# Fitting a nanobody to a helical face of acylphosphatase

This site on bacterial acylphosphatase poses a problem of mixed chemistry. Its helices expose small nonpolar side chains among threonines, a tyrosine and an arginine, while neighboring loops offer backbone groups and a glutamate. A binder has to cover the nonpolar surface without cutting polar groups off from water or a hydrogen-bonding partner.

Target sequence: MVMALRTVYLLVTGKVQGVFFRQSTRRTAQALGLCGYVRNLASGQVEALVQGESSAVQVLITYCSTGPERARVDRLDQEELSSENLHQFLTLMGVDSIGEGFSLLPDR

Starting nanobody (VHH): EVQLVESGGGLVQAGGSLRLSCAASGSIISRRFMGWYRQAPGKQRVVVASIHYDGITNYSNSVKGRFTISRDNAKNTVYLQMNSLKPEDTAVYYCWLITRDGEDYWGQGTQVTVSS

In silico complex, binder last:
């Protein structure tokens, strides 16, 4: 059976910038074979877009609920994205496309 | 040095059960994100089950209700109880460990073969 891709947008609130959060998220996503991106926001939050096999996506979501040792995650918001909505969502976020890997994007 | 050693694989008839073990050394598993993935010949590896250090577990839909992940911190060991096995569960099963900083470690794998 062909596995369906799952796409989830994550917004992480807490002490999450300057604590290796983006880098550790990227390392974990790469280990899980996931595509997407992670970046800091001017609000102090970290956002990520995660795409891949459903159970691997769930592992990354669970990872992000705690983050690296220096981080304190106060809230993790999730939004499932359909394949129909993905392109429009990326345009709104100023992202051209998701490549084959997991990227660190410039702050927004 | 982190090492993960899997055991408990083998040949079993459909409907049967197996319990996989993953003994860890060089890292205390009570503070780690651990799990299992599997890879059948010619297929992509698939995450099967995971256990977060706060106790949250996750399962792939194909094994939910049949497989249970657990850990024994005193033995520094993670288990995968596999019940109601099906031929499509045939694969090499790999234990994995991810640190909080995203460093990943994998075991050598253990073969599980389910005959019909």

Numbering is sequential along each chain, with no antibody scheme applied. All structures and outcomes here are model predictions, not measurements, and real binding may differ. Each trial mutates the nanobody and is compared with the baseline, the best design so far.

## Trial 1: W96I

As a variant of the baseline, W96I is predicted to be a weaker binder. W96, in CDR3, rests against target V59, and with isoleucine the model cannot place the nanobody reliably. Both residues are hydrophobic, so the reach and broad face of the tryptophan ring probably matter. W96 stays.

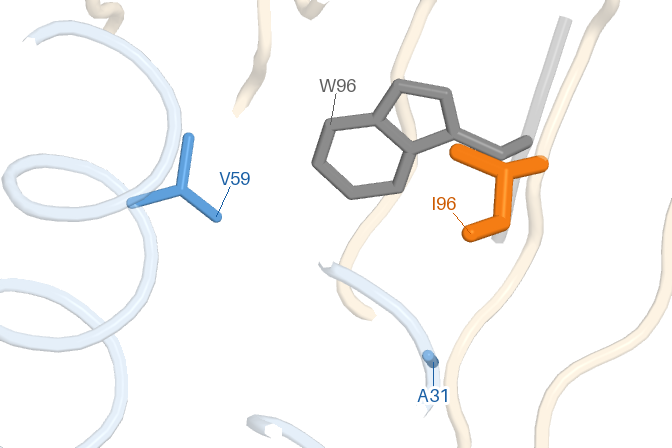
W96I near target A31 and V59, with the old side chain gray, the new one orange and target residues blue. Throughout, dashed lines are the polar contacts of just the one model drawn; some don't hold up in repeat predictions, and the text doesn't count them.

## Trial 2: E103D

Here is the call for E103D: predicted binding is up. Both acids form a salt bridge from CDR3 to target R27. Aspartate is one methylene shorter and may give up less flexibility to make that pairing, though the contacts themselves show no difference. E103D enters the baseline.

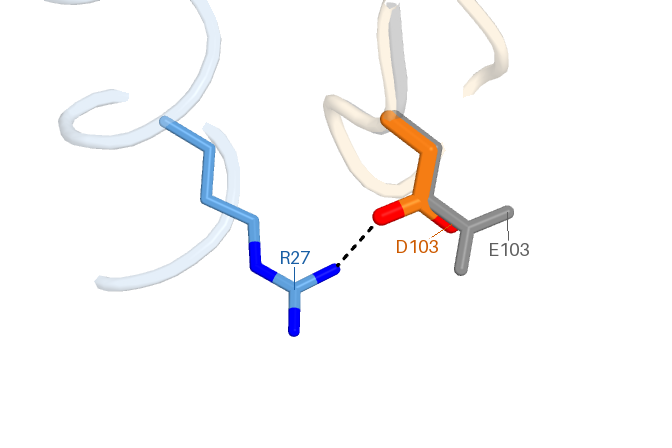
E103D beside target R27.

## Trial 3: D54N

The model estimates that D54N leaves binding about the same. D54, in CDR2, has no consistent contact with the target. The neutral asparagine grazes target T66, and binder Y53 gains a hydrogen bond to that threonine. Such a bond may be worth little if it merely replaces one with water. The mutation is not kept.

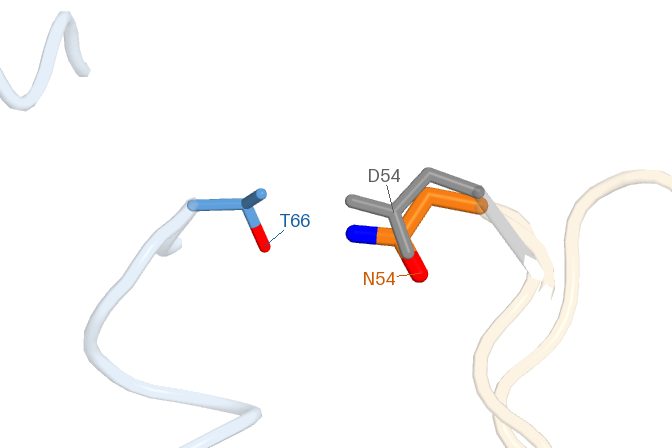
D54N beside target T66.

## Trial 4: I98T and G102L

Given I98T and G102L, the model expects greatly diminished binding. In the baseline CDR3, I98 lies against target T28, while G102 skims target S24, R27, T28 and Y63. The variant has no dependable placement. Added polarity at 98 or added bulk at 102 could be responsible, and this trial cannot separate them. Both are dropped.

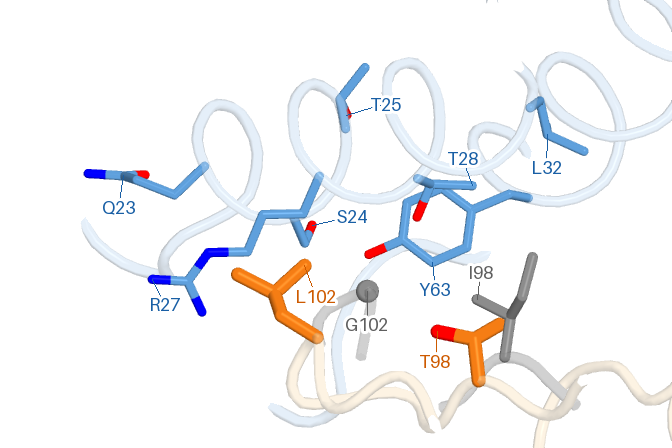
I98T and G102L among target residues including S24, R27, T28, L32 and Y63.

## Trial 5: Y53F and D103E

Predicted binding after Y53F and D103E: reduced. In the baseline, Y53 of CDR2 leans on target T66 and binder D103 pairs with target R27, but the variant's contacts are uncertain. D103E undoes the favorable change of trial 2 and plausibly contributes, leaving the cost of removing the tyrosine hydroxyl unknown. Neither is kept.

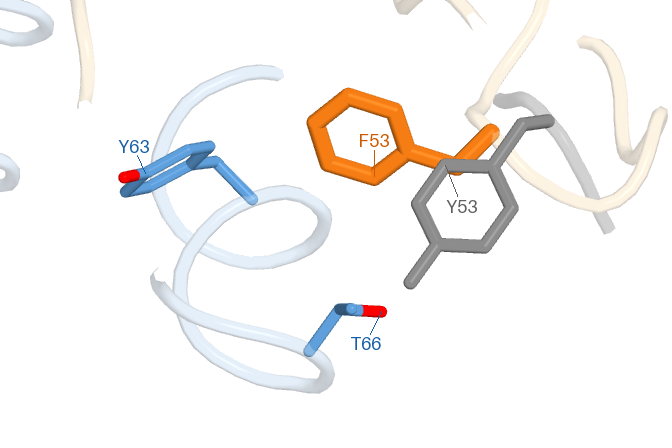
Y53F near target Y63 and T66.

## Trial 6: G102N

G102N is predicted to make a far weaker binder than the baseline. Mutating this CDR3 glycine alone is enough to leave the model without a convincing complex. It lies close to target S24, R27, T28 and Y63, so there may be no room for a larger residue. The loop may also need backbone angles that glycine adopts most easily. G102 stays.

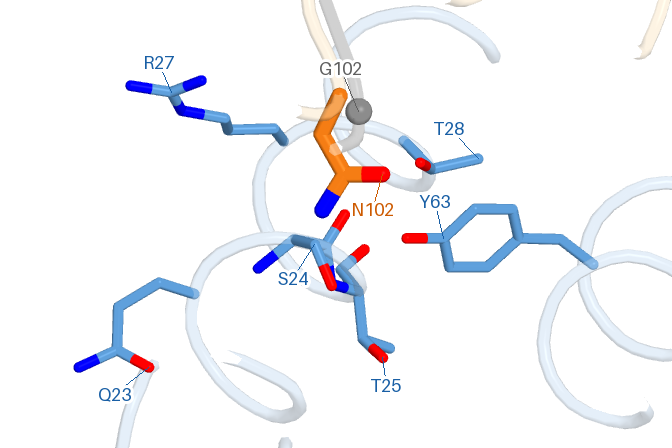
G102N laid onto the earlier design's pose, near target S24, R27, T28 and Y63.

## Trial 7: S50R

The call for S50R is that computed binding goes down. The small CDR2 serine just brushes target V59, and the arginine variant cannot be positioned with confidence. A long, charged side chain probably fits poorly beside a valine already covered by binder F33 and W96. The baseline stands.

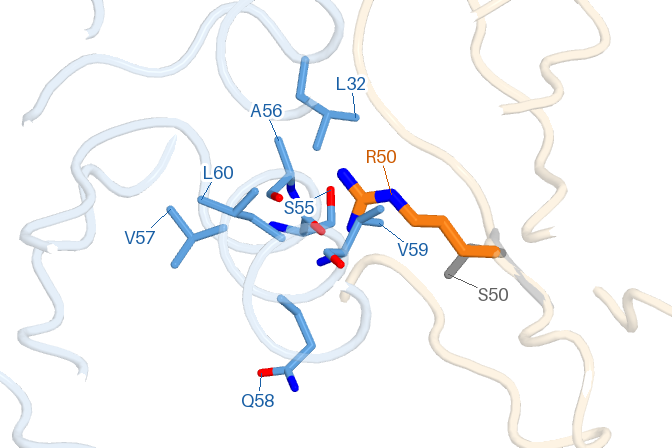
S50R laid onto the earlier design's pose, with target L32 and S55 through L60.

## Trial 8: D101T

The model estimates that D101T sharply diminishes binding. D101, in CDR3, sits against target F20 and hydrogen-bonds through its backbone to target R27. Threonine retains those backbone groups, yet yields no reliable complex. Losing the charge near target R27, or branching close to the backbone, may unsettle the loop. D101 stays.

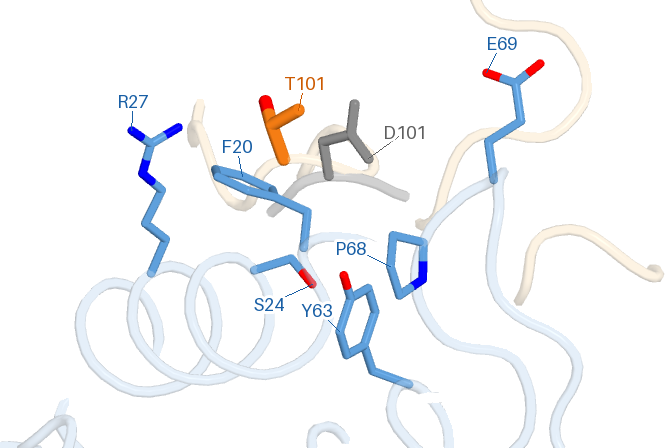
D101T with target F20, S24, R27, Y63, P68 and E69.

## Trial 9: H52S and G102Q

Given H52S and G102Q, the model expects much poorer binding. Beforehand, H52 of CDR2 meets target T62 and binder G102 lightly contacts the helical face; afterward, the arrangement is unresolved. Another large loss on replacing the glycine agrees with trial 6, but the share due to H52S is unknown. Both are discarded.

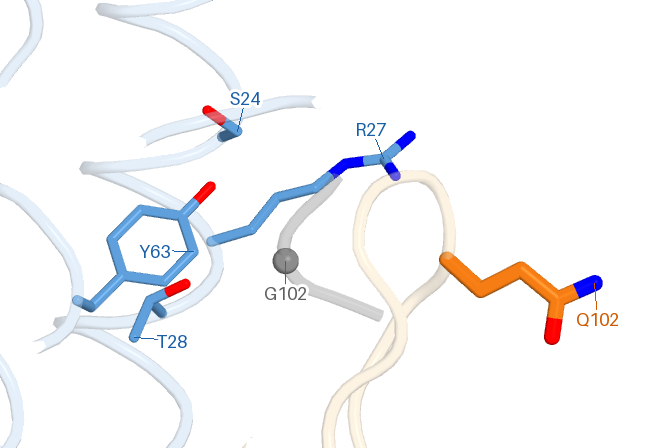
G102Q laid onto the earlier design's pose, with target S24, R27, T28 and Y63.

## Trial 10: Y53L and I98P

Modelled binding after Y53L and I98P: greatly reduced. The original residues touch target T66 and T28, respectively, and the variant gives no trustworthy interface. Leucine removes an aromatic face from CDR2, while proline restricts the CDR3 backbone and removes an amide hydrogen. Either could matter, and neither is carried forward.

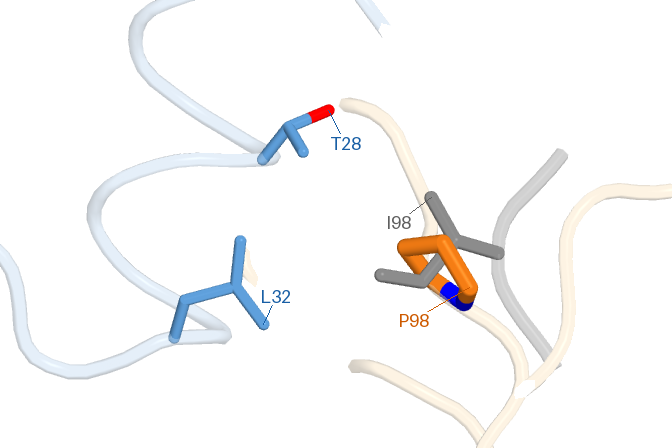
I98P laid onto the earlier design's pose, beside target T28 and L32.

## Trial 11: F33V

As a variant of the baseline, F33V is a weaker binder in the prediction. F33, in CDR1, spans target V59, T62 and Y63. With valine, the nanobody's position becomes uncertain. As at binder position 96, a smaller branched hydrophobe seems unable to cover what a ring does. F33 stays.

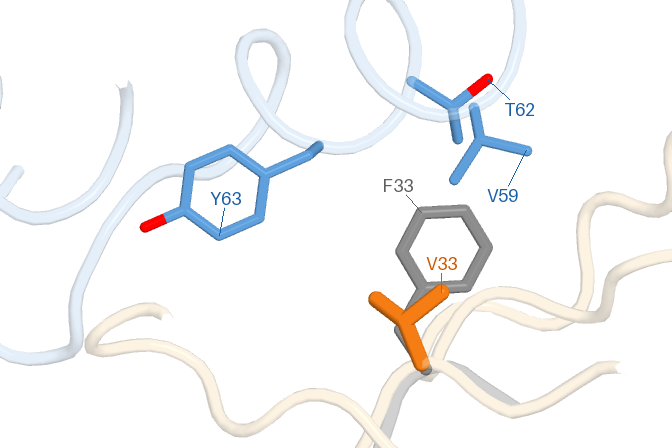
F33V facing target V59, T62 and Y63.

## Trial 12: G102H

Here is the call for G102H: predicted binding is far down. Glycine fits close to target S24, R27, T28 and Y63, whereas the histidine variant finds no settled arrangement. With both an amide and a ring disfavored as single mutations, limited space or backbone geometry is the likely cause. The baseline is unchanged.

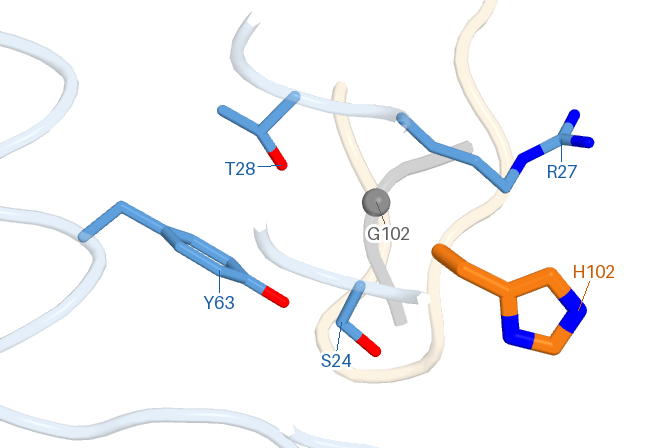
G102H with target S24, R27, T28 and Y63.

## Trial 13: D104A

The model estimates that D104A boosts binding. D104, in CDR3, presses against target A31, which the new alanine only just reaches, so more contact is not the explanation. A carboxylate beside a methyl group may lose hydration without gaining a partner, and alanine would avoid that cost. D104A joins E103D in the baseline.

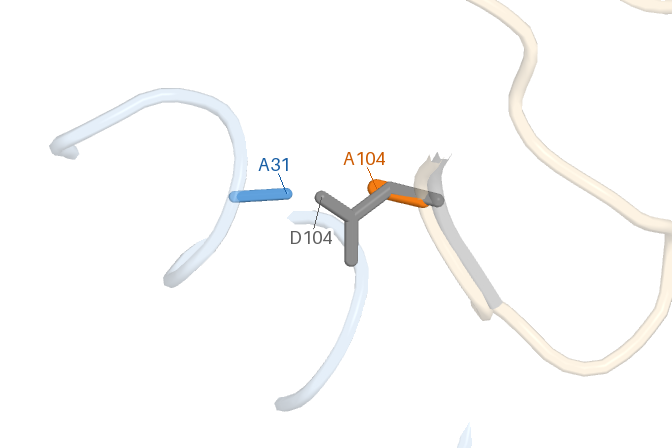
D104A beside target A31.

## Trial 14: R31K and R32A

Given R31K and R32A, the model expects improved binding. Neither CDR1 position holds a steady contact with the target, before or after. Over in CDR2, however, Y53 gains a hydrogen bond to the backbone of target G67, and binder I56 settles against target T62. This suggests an indirect effect on how the loops sit, which cannot be assigned to either mutation alone. Both are kept.

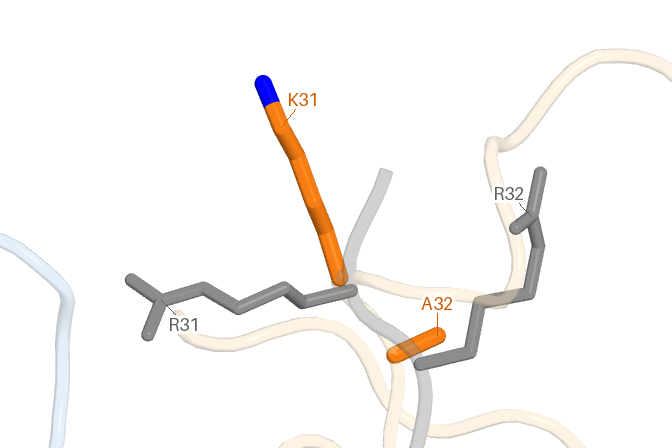
R31K and R32A, with no target residue close enough to be drawn.

## Trial 15: D101F

Expected binding after D101F: much reduced. The aspartate adjoins target F20, with its backbone bonded to target R27. Although a phenyl ring could in principle stack with target F20, the model finds no credible complex. Together with D101T, this suggests that the loop needs aspartate's shape, its charge or both. D101 stays.

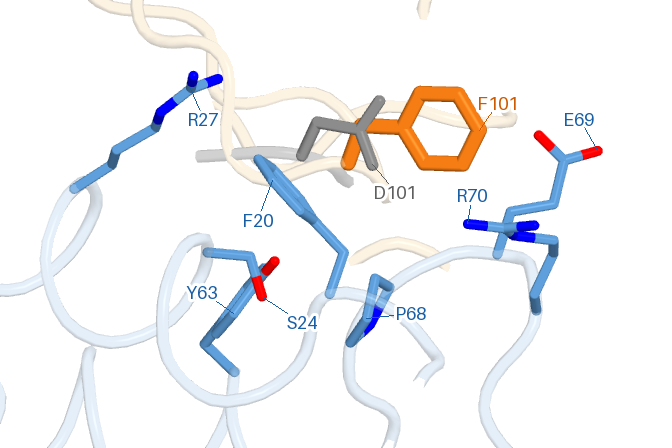
D101F among target residues including F20, R27, Y63 and R70.

## Trial 16: H52N

H52N is predicted to make a stronger binder than the baseline. The CDR2 histidine now lies against target T62 and T66. Asparagine retains only the T62 contact, and binder Y53 loses its hydrogen bond to the backbone of target G67. These losses do not explain the gain, though a smaller amide may sit more comfortably beside the threonines. H52N is kept.

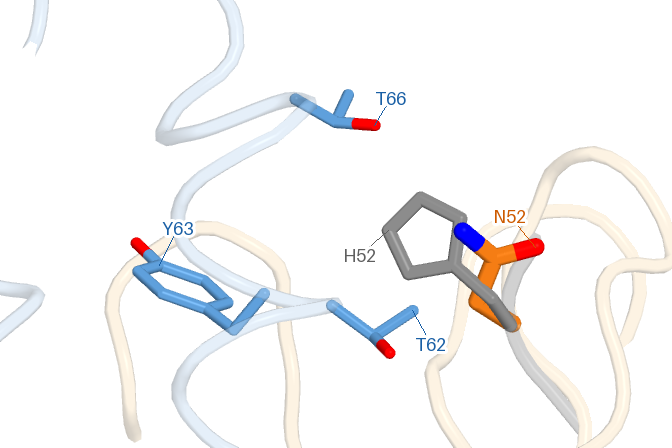
H52N with target T62, Y63 and T66.

## The resulting design

The best design carries R31K, R32A, H52N, E103D and D104A. It is predicted to bind far better than the starting nanobody, and its interface is modelled with confidence.

Final sequence: EVQLVESGGGLVQAGGSLRLSCAASGSIISKAFMGWYRQAPGKQRVVVASINYDGITNYSNSVKGRFTISRDNAKNTVYLQMNSLKPEDTAVYYCWLITRDGDAYWGQGTQVTVSS

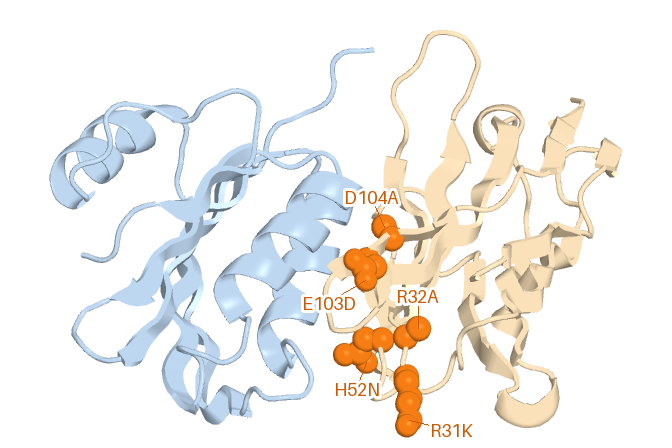
The whole final complex, with the target pale blue, the binder pale orange and side chains that differ from the start as orange spheres.

## What this target wants from a binder

The predictions favor aromatic cover around target V59, supplied by binder F33 and W96. In CDR3 they favor aspartate at 101 beside target F20, glycine at 102 against the helices, and aspartate over glutamate at 103 for the salt bridge to target R27. Alanine is preferred to aspartate at binder position 104, near target A31, and asparagine to histidine at binder position 52, against target T62. The CDR1 pair K31 and A32 appears to help indirectly.

Other binder residues carry the modelled interface but are not tested alone. I98 covers target T28 and L32, and Y53 meets target T66. R100 hydrogen-bonds with target Y63, G67 and P68, while I56 and N58 engage target T62. From the framework, V47 contacts target S55 and A56, and W106 rests on target A31.

The predictions argue most strongly against replacing binder G102 or D101. They also disfavor trading the rings at binder positions 33 and 96 for smaller branched side chains, or placing arginine at position 50.